Scientist: The target is a YlxP-like protein from Marinococcus: MIGVVHVECMLYEASHLKQKRAVLQSVKTKLKQRNLSVAETDYQELWQRAALSIVNVHNEKAGAEKELQRAIHMIESYTEWEITSVHYEWL
The starting binder is a nanobody: QVQLQESGGGLVQPGGSLRLSCAASGDTSSISSYGWYRQAPGHQRELVAVKFRRGATLYTESVKGRFTISRDNARKMVYLQMNSLKPEDTAVYYCNANLVGRDSGDGEPEEYWGQGTQVTVSS

Backbone model:
């Protein structure tokens, strides 16, 4: 089973792309440490918004769902941003 | 310790609505998300909806646009508003509370479950 979650965020206090990139790098590093594939998928030119896609492969749908929920929780734990959209995709 | 109690289940005709409630009690300060799951006879328990601490929500595809998860932090309540109910929605519905991280693991559970409330959609 291949599960994907698409997450969009708004960054409250970013005033430069450098500030946004610091948050994104931290999030991407932590996701990769948990063996989750992650990519920034939109808003690269905007400092106030981010879009991430996270992929997990698991032998059962319930296992992939659990890992993707952990990813969403971890992303949400960063107070620098607010999640504005979450969508699953199953492949 | 967290305790969860569901209510609001029942029998409803197709196209009808129900609102499920889940009362949380105990030490809820470490809960990272609340969710609703359901299990029909002969099926595995499946995710319905999750509401994360800071307001993000996640729905299984089959309920999008029909179901809405919400919470009232002051009253420690979690709700599932179910509209346009179909016979396929017939199941026992369980409230779930998730805690942050195995890495805090001093023997604490990662999640808590309610006992379930039956929802039956039939003509």
């Amino acid at each position: 089973m291949i599960g994907v979650v698409h997450v969009e965020c708004m960054l409250y206090e970013a005033s430069h792309l450098k500030q946004k990139r610091a948050v994104l790098q931290s999030v991407k590093t932590k996701l990769k440490q948990r063996n989750l594939s992650v990519a920034e998928t939109d808003y690269q030119e905007l400092w106030q918004r981010a879009a991430l896609s996270i992929v997990n492969v698991h032998n059962e749908k319930a296992g992939a769902e659990k890992e993707l929920q952990r990813a969403i929780h971890m992303i949400e734990s960063y107070t620098e941003w607010e999640i504005t959209s979450v969508h699953y995709e199953w492949l | 310790q967290v305790q969860l109690q569901e209510s609001g289940g029942g029998l409803v005709q197709p196209g009808g609505s129900l609102r499920l409630s889940c009362a949380a009690s105990g030490d809820t300060s470490s809960i990272s998300s609340y969710g609703w799951y359901r299990q029909a006879p002969g099926h595995q328990r499946e995710l319905v909806a999750v509401k994360f601490r800071r307001g993000a929500t996640l729905y299984t595809e089959s309920v999008k646009g029909r179901f809405t998860i919400s919470r009232d932090n002051a009253r420690k309540m979690v709700y599932l508003q179910m509209n346009s109910l179909k016979p396929e929605d017939t199941a026992v519905y369980y409230c779930n509370a998730n805690l942050v991280g195995r890495d805090s693991g001093d023997g604490e559970p990662e999640e808590y479950w309610g006992q379930g409330t039956q929802v039956t959609v039939s003509s």
With each chain numbered sequentially, where do they meet?

Colleague: The structures and binding effects here are all predicted, not measured. The binder's CDR2 loop lies against a target helix carrying Q69, I72, H73 and E76, and reaches strand residues I83 and Y88. CDR1 touches target H73, while CDR3 glutamates pair with target K66 and R70.

Scientist: Is R53K/L58W/E111Q likely to make the binder stickier?

Colleague: No, likely far less sticky. In CDR2, R53 makes a backbone hydrogen bond to target E76 and L58 rests against target Y88; CDR3's E111 forms a salt bridge with target K66. Added bulk or lost charge could hurt, but the variant has no reliable pose to inspect.

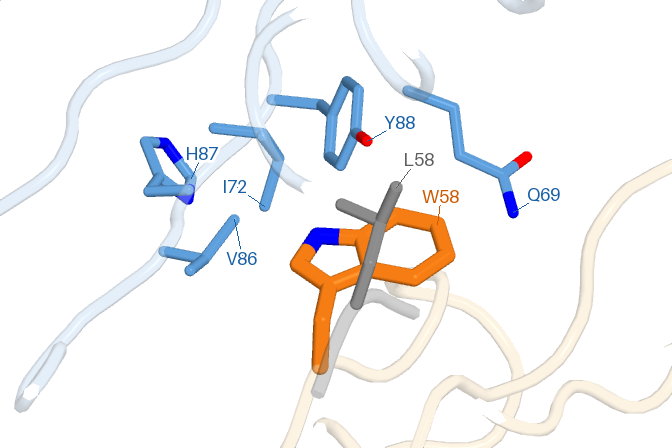
L58W near target V86, H87 and Y88, with the old side chain gray, the new orange and target residues blue. Throughout, dashed lines are the polar contacts of just the one model drawn; the description keeps to bonds found in a majority of the models.

Scientist: Does F52L/L58D, in CDR2, leave affinity intact?

Colleague: No, predicted affinity drops. F52 covers target Q69, I72 and H73; in a shifted pose, L52 meets I72, E76, I83 and V86. D58 hydrogen-bonds to target H87 and Y88, but binder R53 and R54 lose their backbone bonds to target E76, which may outweigh that gain.

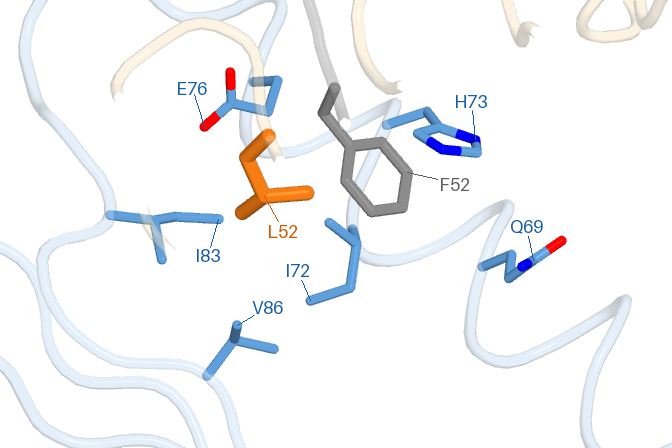
F52L among target Q69, I72, H73 and I83.

Scientist: Does V50I/L58F render the binder less effective?

Colleague: Yes, far less effective in the prediction, with no dependable placement. Both mutations enlarge CDR2 side chains, V50 grazing target Q69 and L58 against Y88, so crowding is possible.

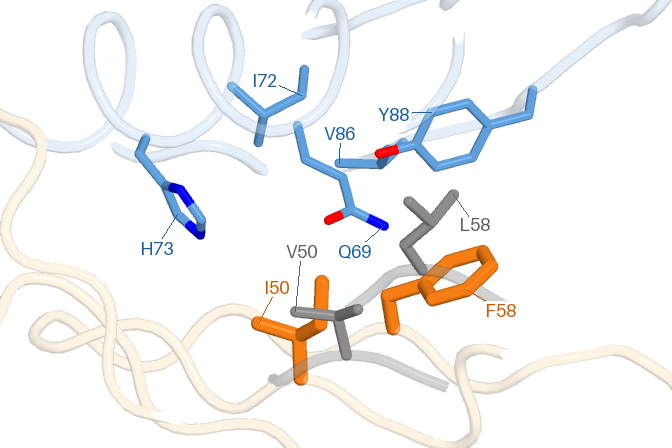
V50I/L58F near target Q69, I72 and Y88.

Scientist: Does G55H/T57F, also in CDR2, improve complementarity?

Colleague: No, modelled binding worsens. G55's backbone bond to target E76 gives way to H55 brushing target E82, while position 57 still only skims target V86. The binder shifts, and its R54 gains a salt bridge to target E82 but loses its backbone bond to E76. Glycine may permit a loop shape that histidine resists.

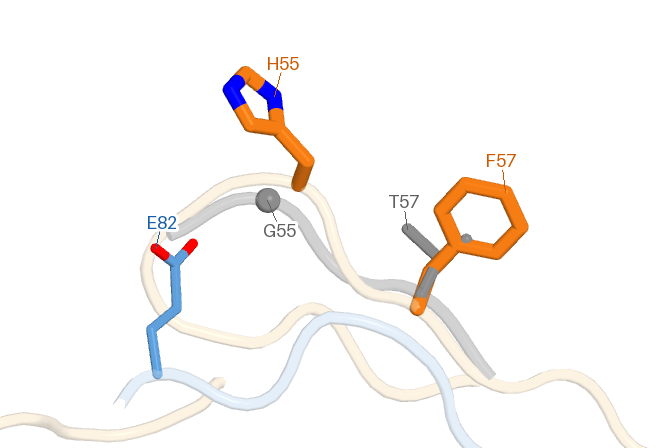
G55H/T57F near target E82, with the old binder overlaid on the new pose.

Scientist: Is V50D/F52R likely to make it stickier?

Colleague: No, likely much less sticky, and its position is uncertain. Both hydrophobic residues become charged beside the target helix, where F52 covers Q69, I72 and H73. Burying charges there is probably costly.

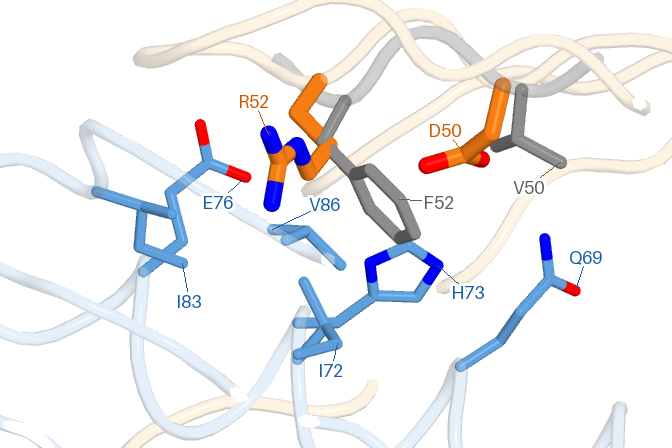
V50D/F52R near target Q69, I72 and H73.

Scientist: Does G101D/G107Y, in CDR3, leave affinity where it is?

Colleague: No, predicted affinity actually increases, and this becomes the working design. Neither glycine contacts the target steadily, nor does D101. Y107 lies against target H73, M74 and S77 and hydrogen-bonds to S77, a plausible benefit, though this step doesn't isolate it. Framework L47 also gains target Y88, while CDR1's S32 loosens from target H73.

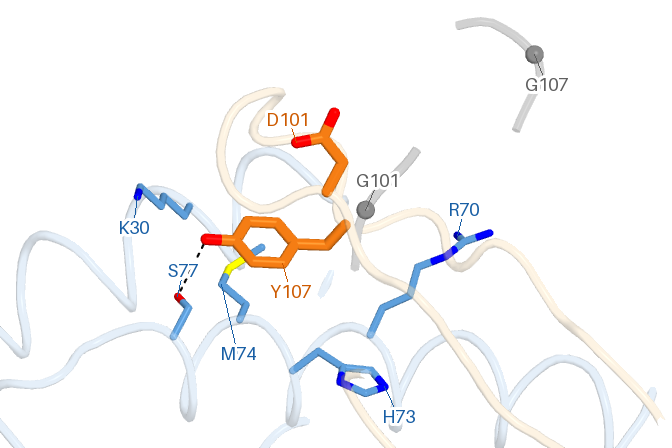
G101D/G107Y near target H73, M74 and S77, with the old binder overlaid on the new pose.

Scientist: Does Y107L/P109L make that design less effective?

Colleague: No, it is predicted to be about equally effective. L107 keeps only target M74, while CDR3 position 109 trades target K66 for R70 and H73. Loss and gain may cancel. Neither mutation is kept.

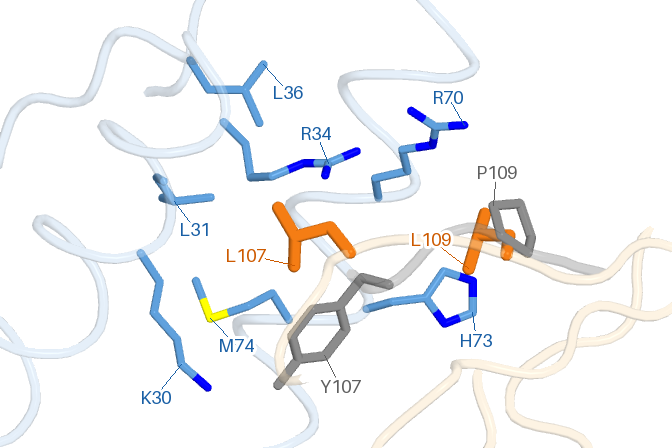
Y107L/P109L near target R70, H73 and M74.

Scientist: Does S32F/L58P/D106S improve the fit?

Colleague: No, computed binding worsens sharply, leaving no credible pose. S32 only brushes target H73 and E76, but L58 now lines target V86, H87 and Y88, and CDR3's D106 pairs with target R34. Proline may distort the backbone, and serine cannot keep that salt bridge.

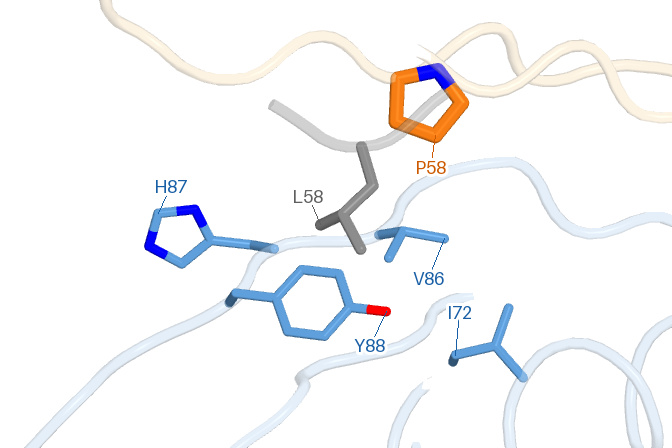
L58P beside target V86, H87 and Y88.

Scientist: Is S33E/R53K likely to be stickier?

Colleague: No, likely far less sticky. CDR1's S33 hydrogen-bonds to target H73, and R53 has its backbone bond to target E76. Glutamate may be too long there, or lysine a poor substitute; without a trustworthy pose, the cause stays open.

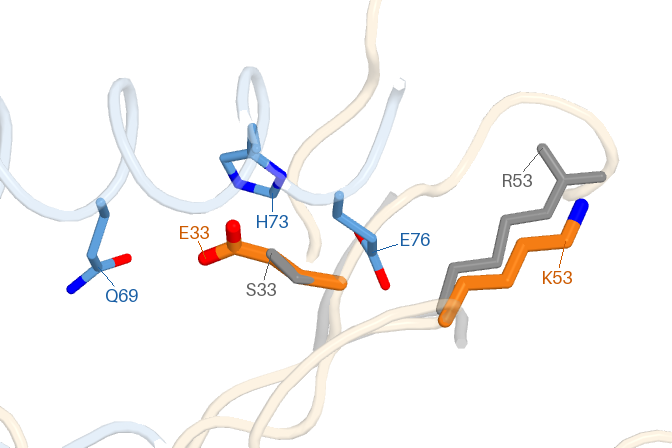
S33E/R53K overlaid on the earlier pose, near target H73 and E76.

Scientist: Does affinity survive F52H/R54I/P109G?

Colleague: No, predicted affinity falls steeply, and no clear binding mode emerges. Binder R54 hydrogen-bonds to the target backbone at E76, Y78 and W81, which isoleucine's side chain cannot do. Histidine also puts a more polar ring by target I72, and glycine removes the proline that rests on target K66.

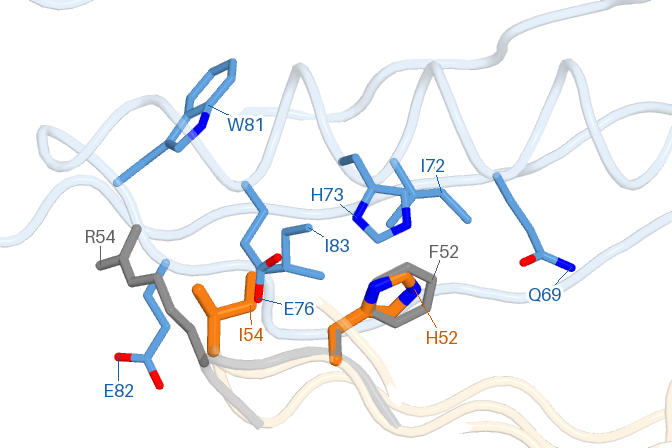
F52H/R54I overlaid on the earlier pose, near target I72, E76 and W81.

Scientist: Does S33R/L58K/R102F render it less effective?

Colleague: Yes, it is expected to be much less effective, with its placement unresolved. S33 bonds to target H73, L58 lines the target strand, and CDR3's R102 touches target S77. Long, charged side chains may fit poorly at 33 and 58.

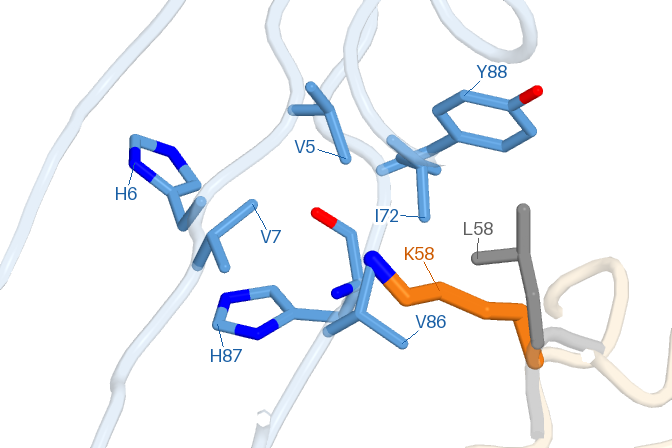
L58K overlaid on the earlier pose, beside target V86, H87 and Y88.

Scientist: Does T57E/P109L improve complementarity?

Colleague: Yes, predicted binding improves, and both mutations join the working design. Position 57 skims target V86 before and after. L109 keeps proline's contact with target K66 and adds R70, perhaps nestling against their hydrocarbon stems, although E57 could contribute too.

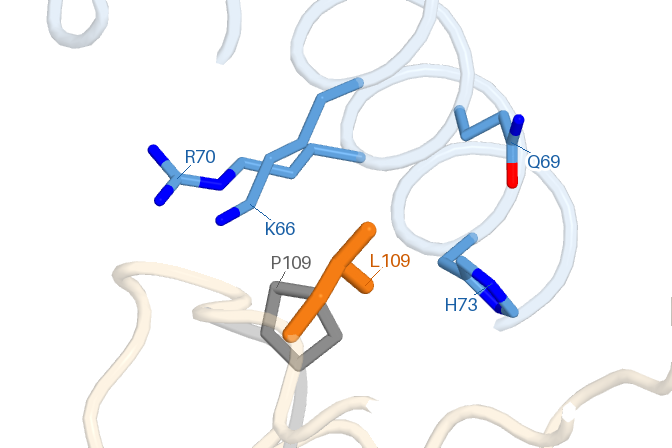
P109L beside target K66 and R70.

Scientist: Is A56G/L58F/Y107A likely to add stickiness?

Colleague: No, it is likely far less sticky, with no convincing pose. The step trims CDR2's A56, which touches target I83, and Y107, which covers target H73, M74 and S77. It also puts a ring at 58 again, possibly too bulky against the strand.

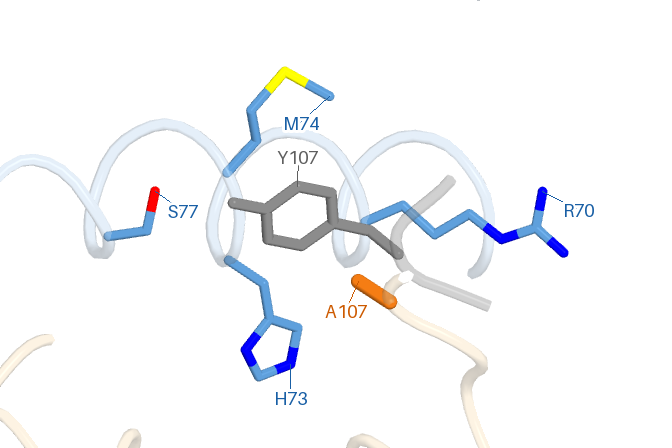
Y107A overlaid on the earlier pose, near target H73, M74 and S77.

Scientist: Does L58M/N98D/R102L leave affinity unchanged?

Colleague: No, computed affinity rises, and all three are carried forward. Flexible M58 keeps target V86 and Y88 and exchanges H87 for Q69. In CDR3, N98 only grazes target Q69, whereas D98 forms a salt bridge with target K66; L102 settles on target S77, which R102 by now merely brushes. Any could help. Framework K64 gains a hydrogen bond to target H87, and Y107 a backbone bond to target R70, though binder S33 and Y107 release target H73, and R53 loses its bond to target E76.

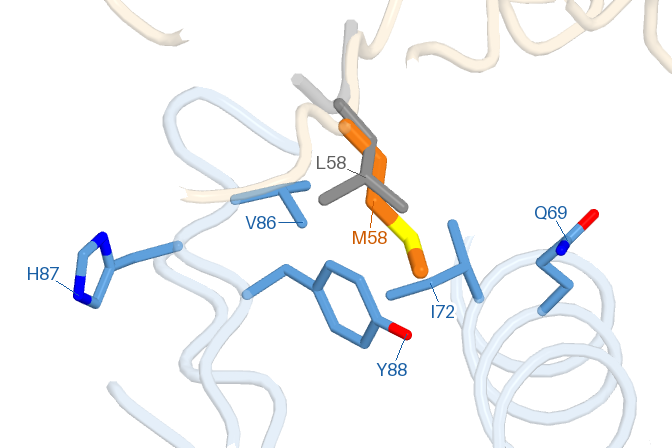
L58M among target Q69, V86 and Y88.

Scientist: Does R54N/E57V make the binder less effective?

Colleague: Yes, far less effective, by prediction, and it can't be placed reliably. E57 hardly meets target V86, so suspicion falls on asparagine being too short to replace R54's bonds to the target backbone.

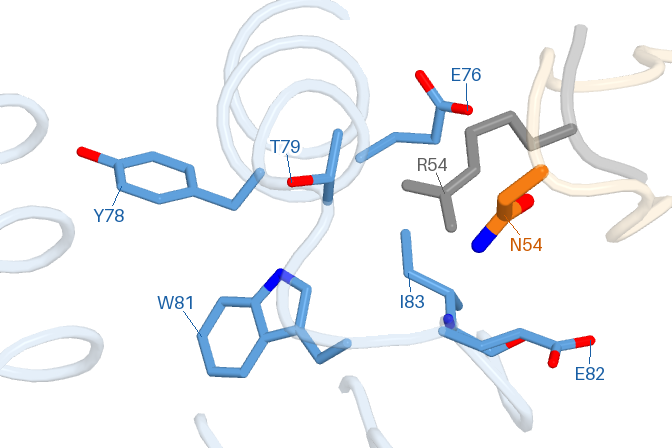
R54N near target E76, Y78 and W81.

Scientist: Does S32T/R54H give a better fit?

Colleague: No, modelled binding worsens greatly. T32, like serine, only brushes target H73. H54 retains packing and a backbone bond with target E76, but loses arginine's bonds to the backbone of E76, Y78 and W81. New bonds from binder S33 and G55 apparently cannot compensate.

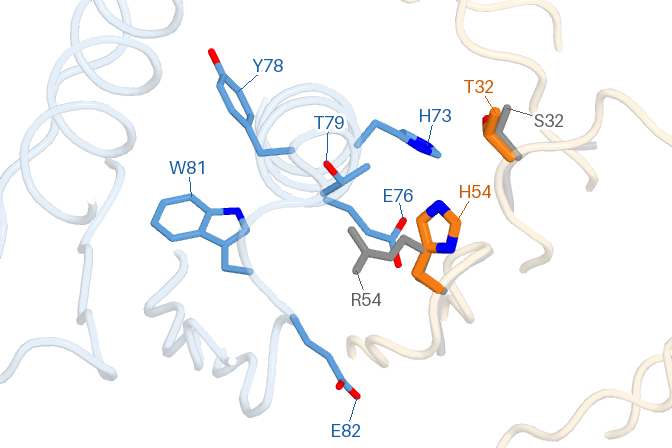
S32T/R54H near target H73, E76, Y78 and W81.

Scientist: Is F52T/Y59R, in CDR2, likely to make it stickier?

Colleague: No, likely much less sticky. T52 keeps target H73 and hydrogen-bonds to E76, but gives up Q69 and I72. Position 59 stays at the fringe of target Y88. Binder R54 loses bonds to target E76 and Y78, and M58 leaves target V86, suggesting that F52's ring helps seat the loop.

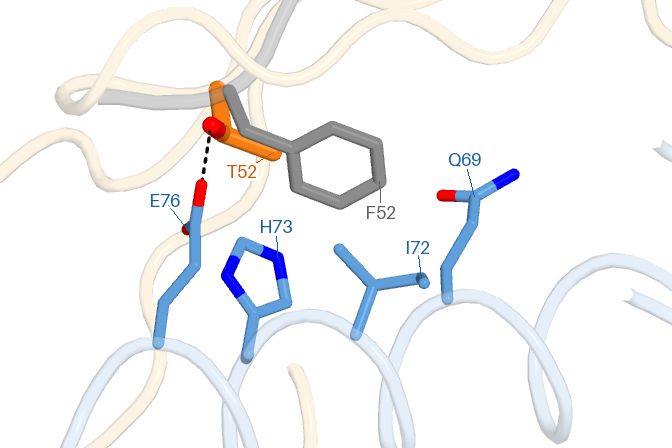
F52T near target Q69, I72, H73 and E76.

Scientist: Does M58E/D106W leave affinity intact?

Colleague: No, predicted affinity drops heavily, with no settled pose. Glutamate introduces charge where M58 meets target Q69, V86 and Y88, and bulky tryptophan may disturb D106's backbone bond to target R34.

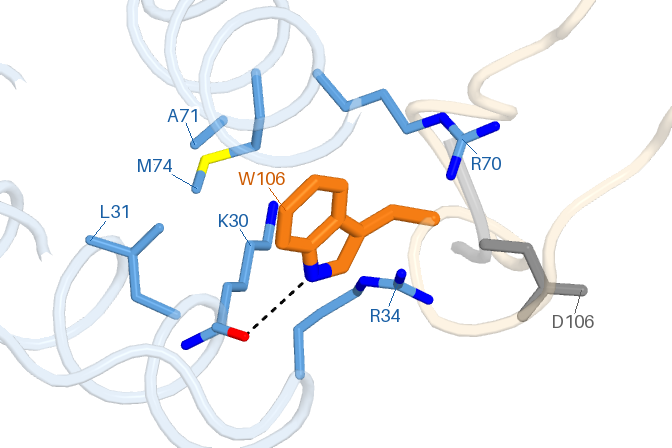
D106W near target R34, R70 and M74.

Scientist: Which design comes out best?

Colleague: The one carrying T57E/L58M/N98D/G101D/R102L/G107Y/P109L, predicted to bind far better than the start: QVQLQESGGGLVQPGGSLRLSCAASGDTSSISSYGWYRQAPGHQRELVAVKFRRGAEMYTESVKGRFTISRDNARKMVYLQMNSLKPEDTAVYYCNADLVDLDSGDYELEEYWGQGTQVTVSS

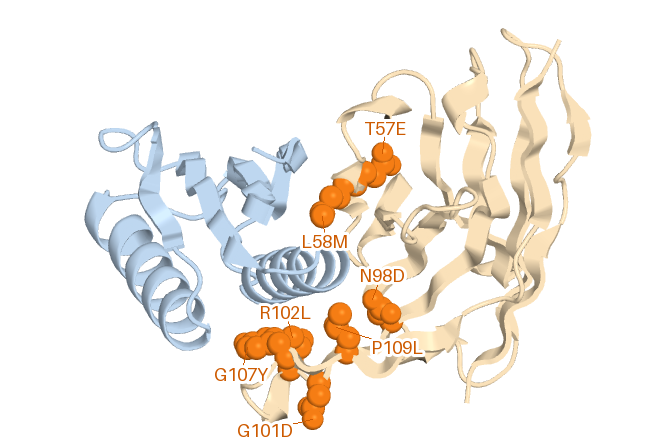
The final complex, with the target pale blue, the binder pale orange and changed side chains as orange spheres.

Scientist: So what does this target want from a binder?

Colleague: Mutations come in groups here, so individual preferences are inferences. In CDR2, the predictions favor phenylalanine at 52 against target Q69, I72 and H73, arginine at 54 reaching the target backbone at E76, Y78 and W81, and methionine or leucine at 58 against target V86 and Y88. In CDR3, they favor acids at 98 and 108 facing target K66 and R70, with hydrophobic surface from L102, Y107 and L109 along the same helix. They disfavor shortening 54, replacing 52 with smaller or polar residues, enlarging glycine 55, and putting aromatic rings, proline or charge at 58.